The surface that the binder covers on the rRNA maturation RNase YbeY, from the Parcubacteria group, is centered on exposed β-strands bearing tyrosines and acidic residues. Helices border it, and a proline-containing loop lies to one side. The binder is a 66-residue helical minibinder. Every structure and binding outcome described here is a computational prediction, not a measurement.

Target sequence: MTEAKKLKETKKFVERVLGILKKRNETVDVYFVNDKEMKQMYGKATNVLAYSEPEDVPHPETRKKFLGEIYLNPGYIKKRGEDIEYLAMHGLLHLLGYNHEKRKDRMRMEIMEEWALKNVRTKS

Starting binder: SREREIAELRRQIQAAEVRKEIAKRNSELRREEGDPDADAEFARIKAYLDRKLAILRAELRAVERQ

Here is the predicted structure of the unmutated complex.
């Protein structure tokens, strides 16, 4: 599978997660990057980065609310045996306002991640 | 410290520059695949990042003059 096709499939997965979460008027940009690009952005290679987009940026091309951007490093993810769809969803939940600071939010986030992965994957 | 502030601004400038290049590369791939939204979405993210870069560069110059 080409990187471009895998990126398109990952974007579709993210859109399906948004649908399951009843956030159909919201969207994100998803990009694949390599270690070099991620080091240039973040200072080291890692698996996923998410950047929130300010609300005051004009979006004349769509009526959807852009939440921001998710950057995934598929080479890094593969080398560590990690799950790219899980990481894409993890980044999405951060952009939706979930965080790890409170134990309740952390547990809810993990439950939603497992539920969404199960539901999206069994329907595809 | 002033040195830490300068270093942080430079990291943010570099990150925003790299994000623009990634968005440009992504837009080119999407256009090749016939995605009708590619140009408009790139224009949107480019405009945001160019504004952010202008602000960051102005802040960096101001800190360097202190």
């Amino acid at each position: 599978m080409t990187e471009a096709k895998k990126l398109k499939e990952t974007k579709k997965f993210v859109e399906r997660v948004l649908g399951i979460l009843k956030k159909r008027n919201e969207t994100v940009d998803v990009y694949f990057v390599n270690d070099k690009e991620m080091k240039q952005m973040y200072g080291k290679a890692t698996n996923v980065l998410a950047y929130s987009e300010p609300e005051d940026v004009p979006h004349p091309e769509t009526r959807k609310k852009f939440l921001g951007e998710i950057y995934l490093n598929p080479g890094y993810i593969k080398k560590r045996g990690e799950d790219i769809e899980y990481l894409a969803m993890h980044g999405l939940l951060h952009l939706l306002g979930y965080n790890h600071e409170k134990r309740k939010d952390r547990m809810r986030m993990e439950i939603m991640e497992e539920w969404a992965l199960k539901n999206v994957r069994t329907k595809s | 410290s002033r040195e830490r502030e300068i270093a942080e601004l430079r990291r943010q400038i570099q990150a925003a520059e790299v994000r623009k290049e990634i968005a440009k590369r992504n837009s080119e791939l999407r256009r090749e695949e016939g995605d009708p939204d590619a140009d408009a979405e790139f224009a949107r993210i480019k405009a945001y990042l160019d504004r952010k870069l202008a602000i960051l560069r102005a802040e960096l110059r101001a800190v360097e003059r202190q």

Initially, the binder's first helix crosses target Y31, V33, E37 and M41, while its second reaches the loop spanning target P54 to F66. Each trial edits the best binder so far, called the reference.

## Trial 1: A23S/R25Q

With A23S/R25Q, written as A23->S/R25->Q, the design is expected to be a much weaker binder and is dropped. In the reference, binder A23 rests against target Y31, and R25 forms a salt bridge with target E37 and a hydrogen bond to the F32 backbone. Glutamine cannot supply that charge and serine adds polarity beside a ring, but with no reliable pose predicted, either could be responsible.

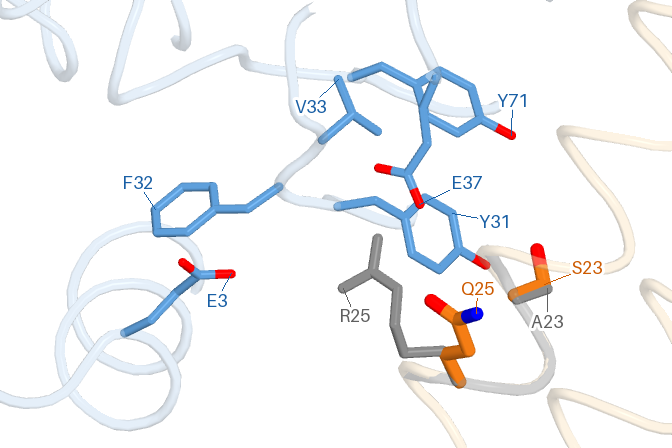
R25->Q and A23->S are overlaid on the earlier pose near target Y31, F32 and E37, with old side chains gray, new ones orange and target residues blue. The close-ups each come from a single predicted structure, whose polar contacts are dashed; the text follows the consensus of the predictions, so the two can differ.

## Trial 2: positions 22 and 44

I22->D/R44->N is also expected to give a far weaker binder. Binder I22 sits among target Y31, V33, E37, M41 and Y71, where aspartate would probably bury a charge beside another acid. Asparagine cannot reproduce the salt bridge from binder R44 to target D29. The variant's placement is uncertain, and the starting design remains the reference.

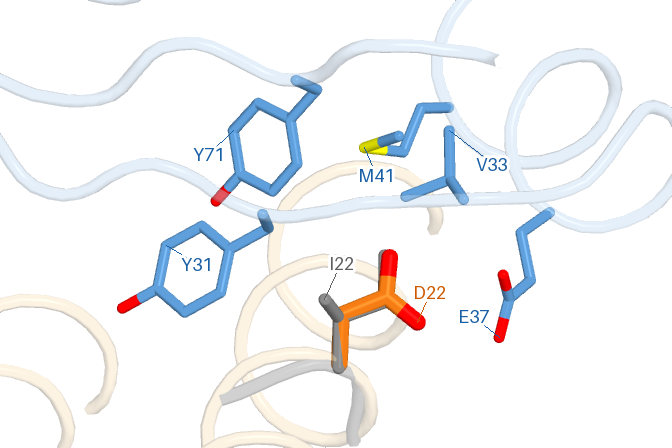
I22->D is overlaid on the earlier pose among target Y31, V33, E37, M41 and Y71.

## Trial 3: positions 18 and 44

From V18->D/R44->I, a much weaker binder is expected, again without a dependable pose, so neither edit is kept. Binder V18 lies against target E37, Q40 and M41, where an acid may be repelled. Isoleucine at binder position 44 lacks arginine's charge and its reach toward target D29, H59, E61 and F66.

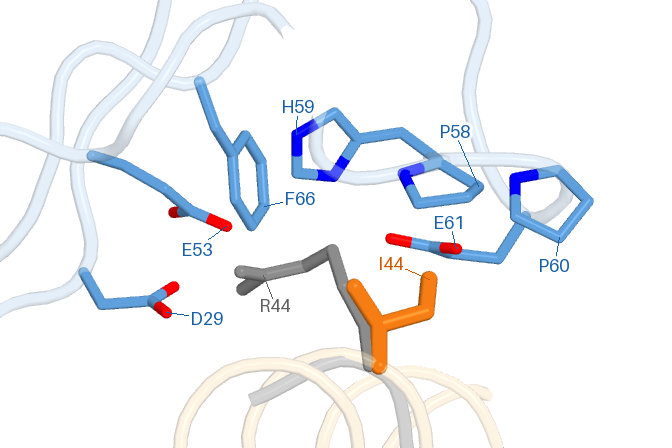
R44->I is overlaid on the earlier pose near target D29, H59, E61 and F66.

## Trial 4: positions 15, 19 and 25

The A15->F/R19->Y/R25->D variant is expected to be a far weaker binder and is set aside. Binder A15 and R19 both touch target M41, which the new rings could crowd. Aspartate at binder position 25 would face target E37 with a like charge. These remain inferences, since the complex cannot be modelled with confidence.

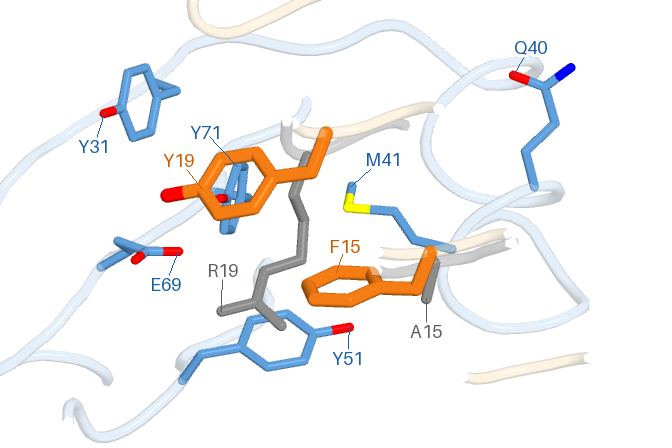
R19->Y and A15->F are overlaid on the earlier pose near target M41, Y51, E69 and Y71.

## Trial 5: position 59

E59->K yields what is expected to be a much stronger binder, and it becomes the reference. Neither side chain at this second-helix position holds a steady contact with the target, so the effect appears indirect and its cause is unclear. Elsewhere, binder R25 and L29 reach target E3, and N26 hydrogen-bonds to the target F32 backbone, while binder V18 and R19 lose some contacts.

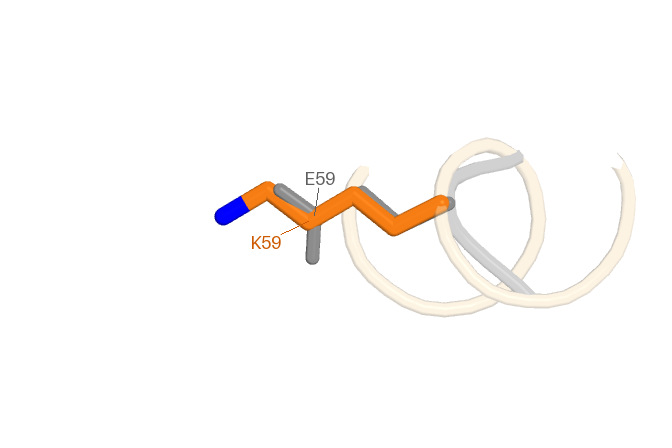
E59->K is shown with the old binder laid onto the new pose and no target residue close enough to draw.

## Trial 6: positions 25, 26 and 30

After R25->N/N26->S/R30->S, the design is expected to be a far weaker binder, and the reference stands. The pose changes and all three positions disengage. The shorter side chains probably cannot maintain the salt bridges from binder R25 to target E3 and E37, or the hydrogen bonds from R25 and N26 to the target F32 backbone. Removing binder R30 from beside the like-charged target K11 does not compensate.

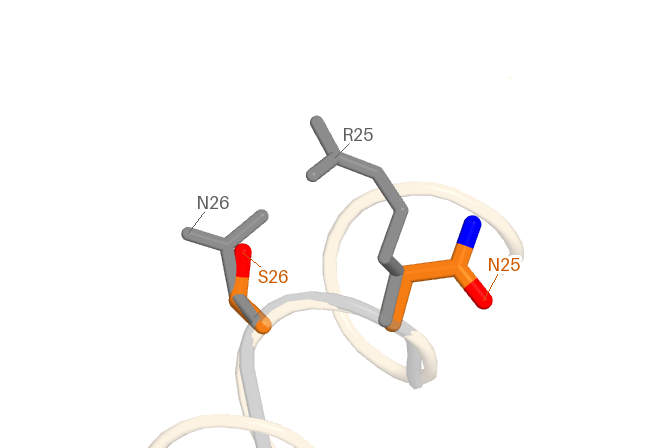
R25->N and N26->S are shown with the old binder laid onto the new pose and no target residue in range.

## Trial 7: position 32

E32->L is expected to make a much weaker binder and is not retained. Binder E32 touches target A4, whereas leucine makes no lasting contact. The pose shifts, breaking the links from binder R19, R25 and N26 to target Y71, E3 and F32, respectively. The small local loss does not readily explain this movement.

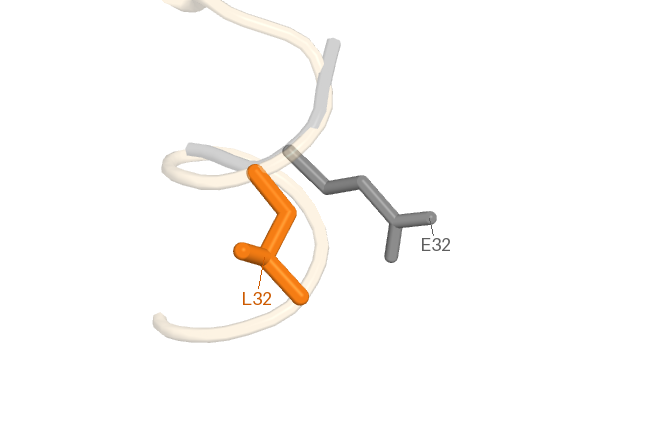
E32->L is shown with the old binder laid onto the new pose and no target residue in range.

## Trial 8: positions 22, 44 and 51

For I22->A/R44->T/R51->Q, the expectation is a far weaker binder, leaving the reference unchanged. Alanine would underfill the site between target Y31, V33 and Y71, and threonine cannot form a salt bridge with target D29. Binder R51 only grazes target V57 and P58. No trustworthy pose emerges, and the edits' effects cannot be separated.

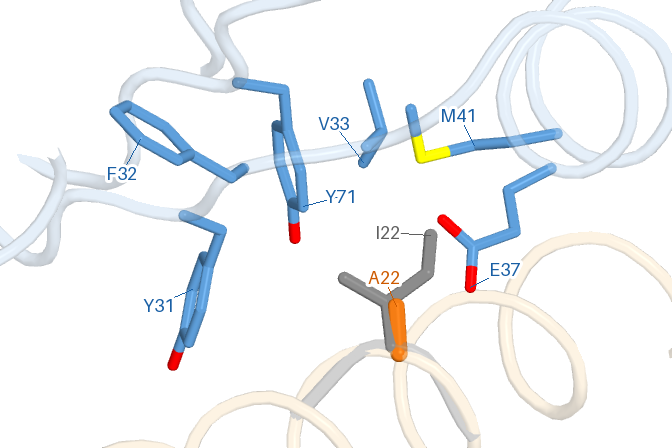
I22->A is overlaid on the earlier pose among target Y31, V33, M41 and Y71.

## Trial 9: positions 22 and 52

With I22->V/K52->Y, the design is expected to be a stronger binder, and both edits carry forward. Valine gives up target M41 but keeps Y31, V33, E37 and Y71, while binder position 52 has no persistent contact before or after. Binder N26 now meets target L7, I45 meets target E69, and R51 hydrogen-bonds to the target P58 backbone. The helices may seat better, though neither edit can be credited alone.

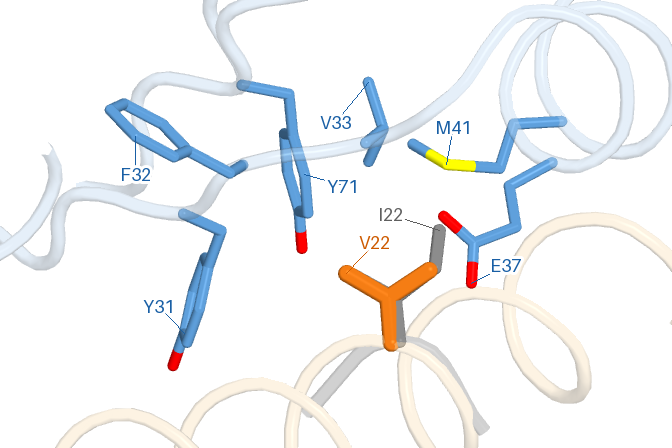
I22->V is shown among target Y31, V33, E37, M41 and Y71.

## Trial 10: positions 10, 33 and 49

R10->K/E33->D/L49->F is expected to leave binding about the same and is not adopted. Binder position 10 stays out of contact. Aspartate at 33 keeps target A4, loses K5 and forms a salt bridge with K8, while phenylalanine at 49 brushes target Y31, E69 and Y71. Gains and losses elsewhere may simply balance.

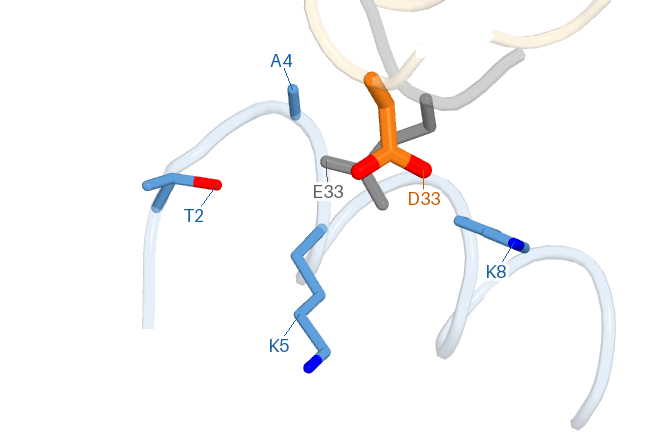
E33->D is shown beside target T2, A4, K5 and K8.

## Trial 11: position 49

Alone, L49->F is expected to give an equally strong binder, so the reference holds. The larger ring reaches target E69 and Y71, which leucine does not, but apparently too lightly to matter. Nearby, binder I45 exchanges target E69 for Y31.

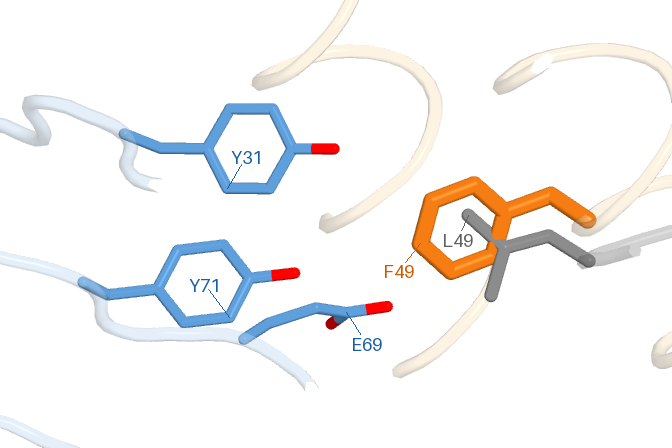
L49->F is shown near target Y31, E69 and Y71.

## Trial 12: positions 19, 30 and 49

A stronger binder is expected from R19->M/R30->L/L49->F, which becomes the reference. Methionine preserves the contacts with target M41, Y51 and Y71, giving up arginine's salt bridge to E69 and hydrogen bond to Y71. Leucine removes a positive charge near target K11 and settles against L7 and K8. Binder F49 again makes only glancing contact and is neutral alone, so the gain probably involves one or both arginine replacements.

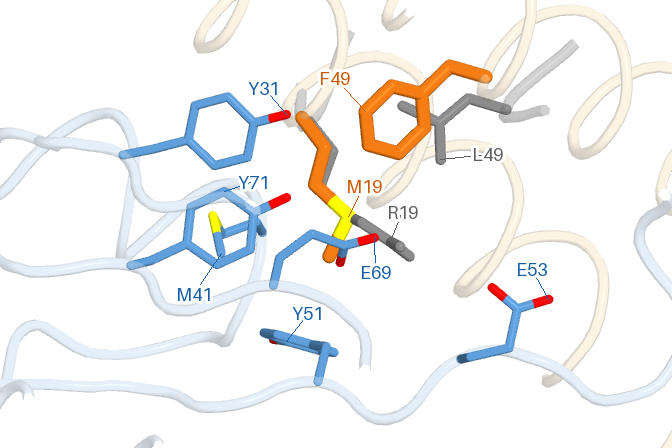
R19->M and L49->F are shown near target Y31, M41, Y51, E69 and Y71.

## Trial 13: position 44

R44->K is expected to produce a binder of similar strength, and arginine stays. Lysine loses the salt bridge to target D29 and lies against target E61 instead. That bridge therefore seems dispensable, at least when a long, positive side chain remains.

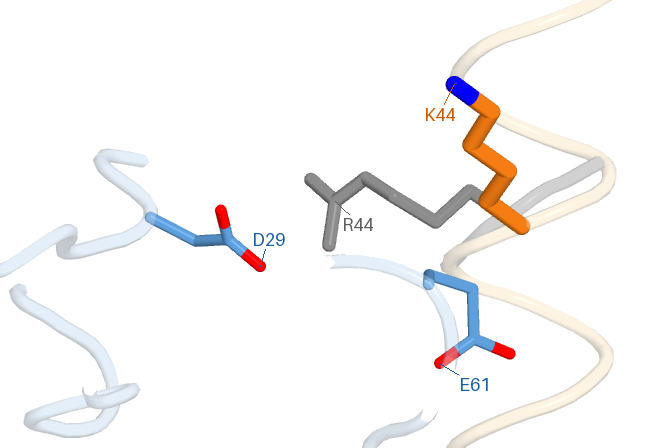
R44->K is shown with target D29 and E61.

## Trial 14: positions 25, 26 and 48

The design carrying R25->L/N26->M/Y48->H is expected to be a much weaker binder and is discarded. Nonpolar side chains cannot reproduce the hydrogen bonds from binder R25 and N26 to the target F32 backbone, or the salt bridge to target E37. Histidine also offers less surface than binder Y48 to target V57, H59 and F66. With the pose unresolved, each explanation is tentative.

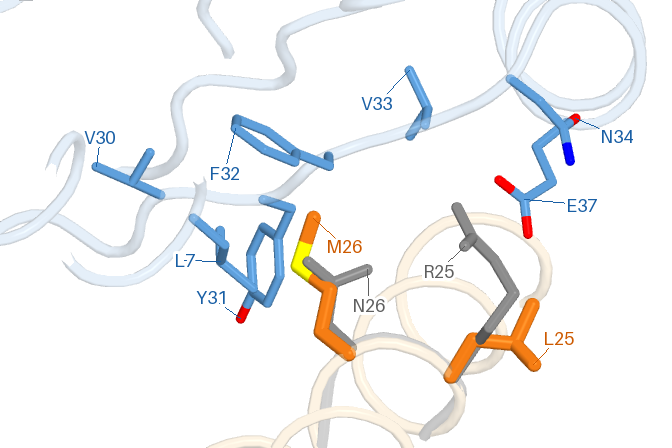
R25->L and N26->M are overlaid on the earlier pose near target L7, Y31, F32 and E37.

## Trial 15: position 23

A23->Y is expected to result in a weaker binder, so alanine is kept. Tyrosine still touches target Y31 but finds no new partner, and binder E41 now lies near the like-charged target D29. The bulky ring may disturb how the helices sit.

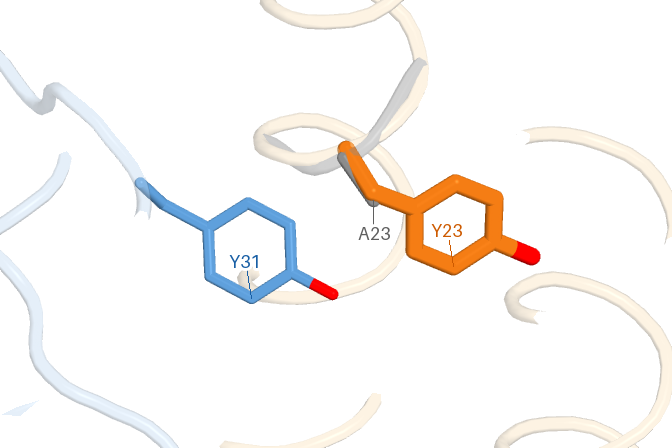
A23->Y is shown beside target Y31.

## Trial 16: positions 14, 18 and 22

Under Q14->V/V18->S/V22->Y, a far weaker binder is expected, and the reference is retained. Binder position 14 loses its hydrogen bond to the target Q40 backbone, and position 18 leaves Q40 and M41. Tyrosine at 22 reaches target M41 and hydrogen-bonds to Q40 and the E37 backbone, but abandons Y31 and Y71. Binder A15 and M19 also lose target M41, suggesting that this stretch of helix no longer sits flush.

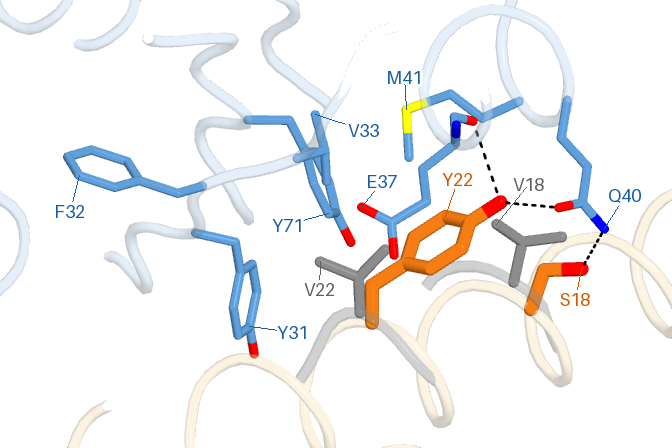
V22->Y and V18->S are shown near target Y31, E37, Q40, M41 and Y71.

## The design and its interface

The best design comes from trial 12 and combines R19->M/I22->V/R30->L/L49->F/K52->Y/E59->K. Its interface is predicted with confidence, and it is expected to be a much stronger binder than the start.

Final binder: SREREIAELRRQIQAAEVMKEVAKRNSELLREEGDPDADAEFARIKAYFDRYLAILRAKLRAVERQ

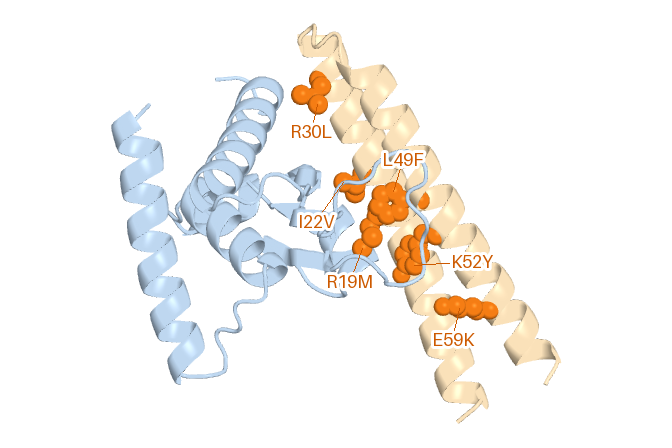
The final complex shows the target in pale blue, the binder in pale orange and side chains differing from the start as orange spheres.

The predictions favor a first helix with a close-fitting nonpolar face: binder A15, V18 and M19 around target M41, a compact branched residue at 22 between target Y31, V33 and Y71, and a small one at 23. Beside these, they favor polar R25 and N26 for the target F32 backbone and E37, with leucine at 30 against target L7 and K8. On the second helix, binder Y48, R51, Y52 and I55 cover the loop around target V57 and P58, and position 44 accepts arginine or lysine. Binder E32 and K59 are also favored, for reasons the contacts leave unclear.

The predictions disfavor tyrosine at binder position 23 and leucine at 32. On the less certain evidence of combined edits, they also argue against acids at 18, 22 or 25, a much smaller or larger side chain at 22, and removal of the hydrogen-bonding groups at 25 and 26.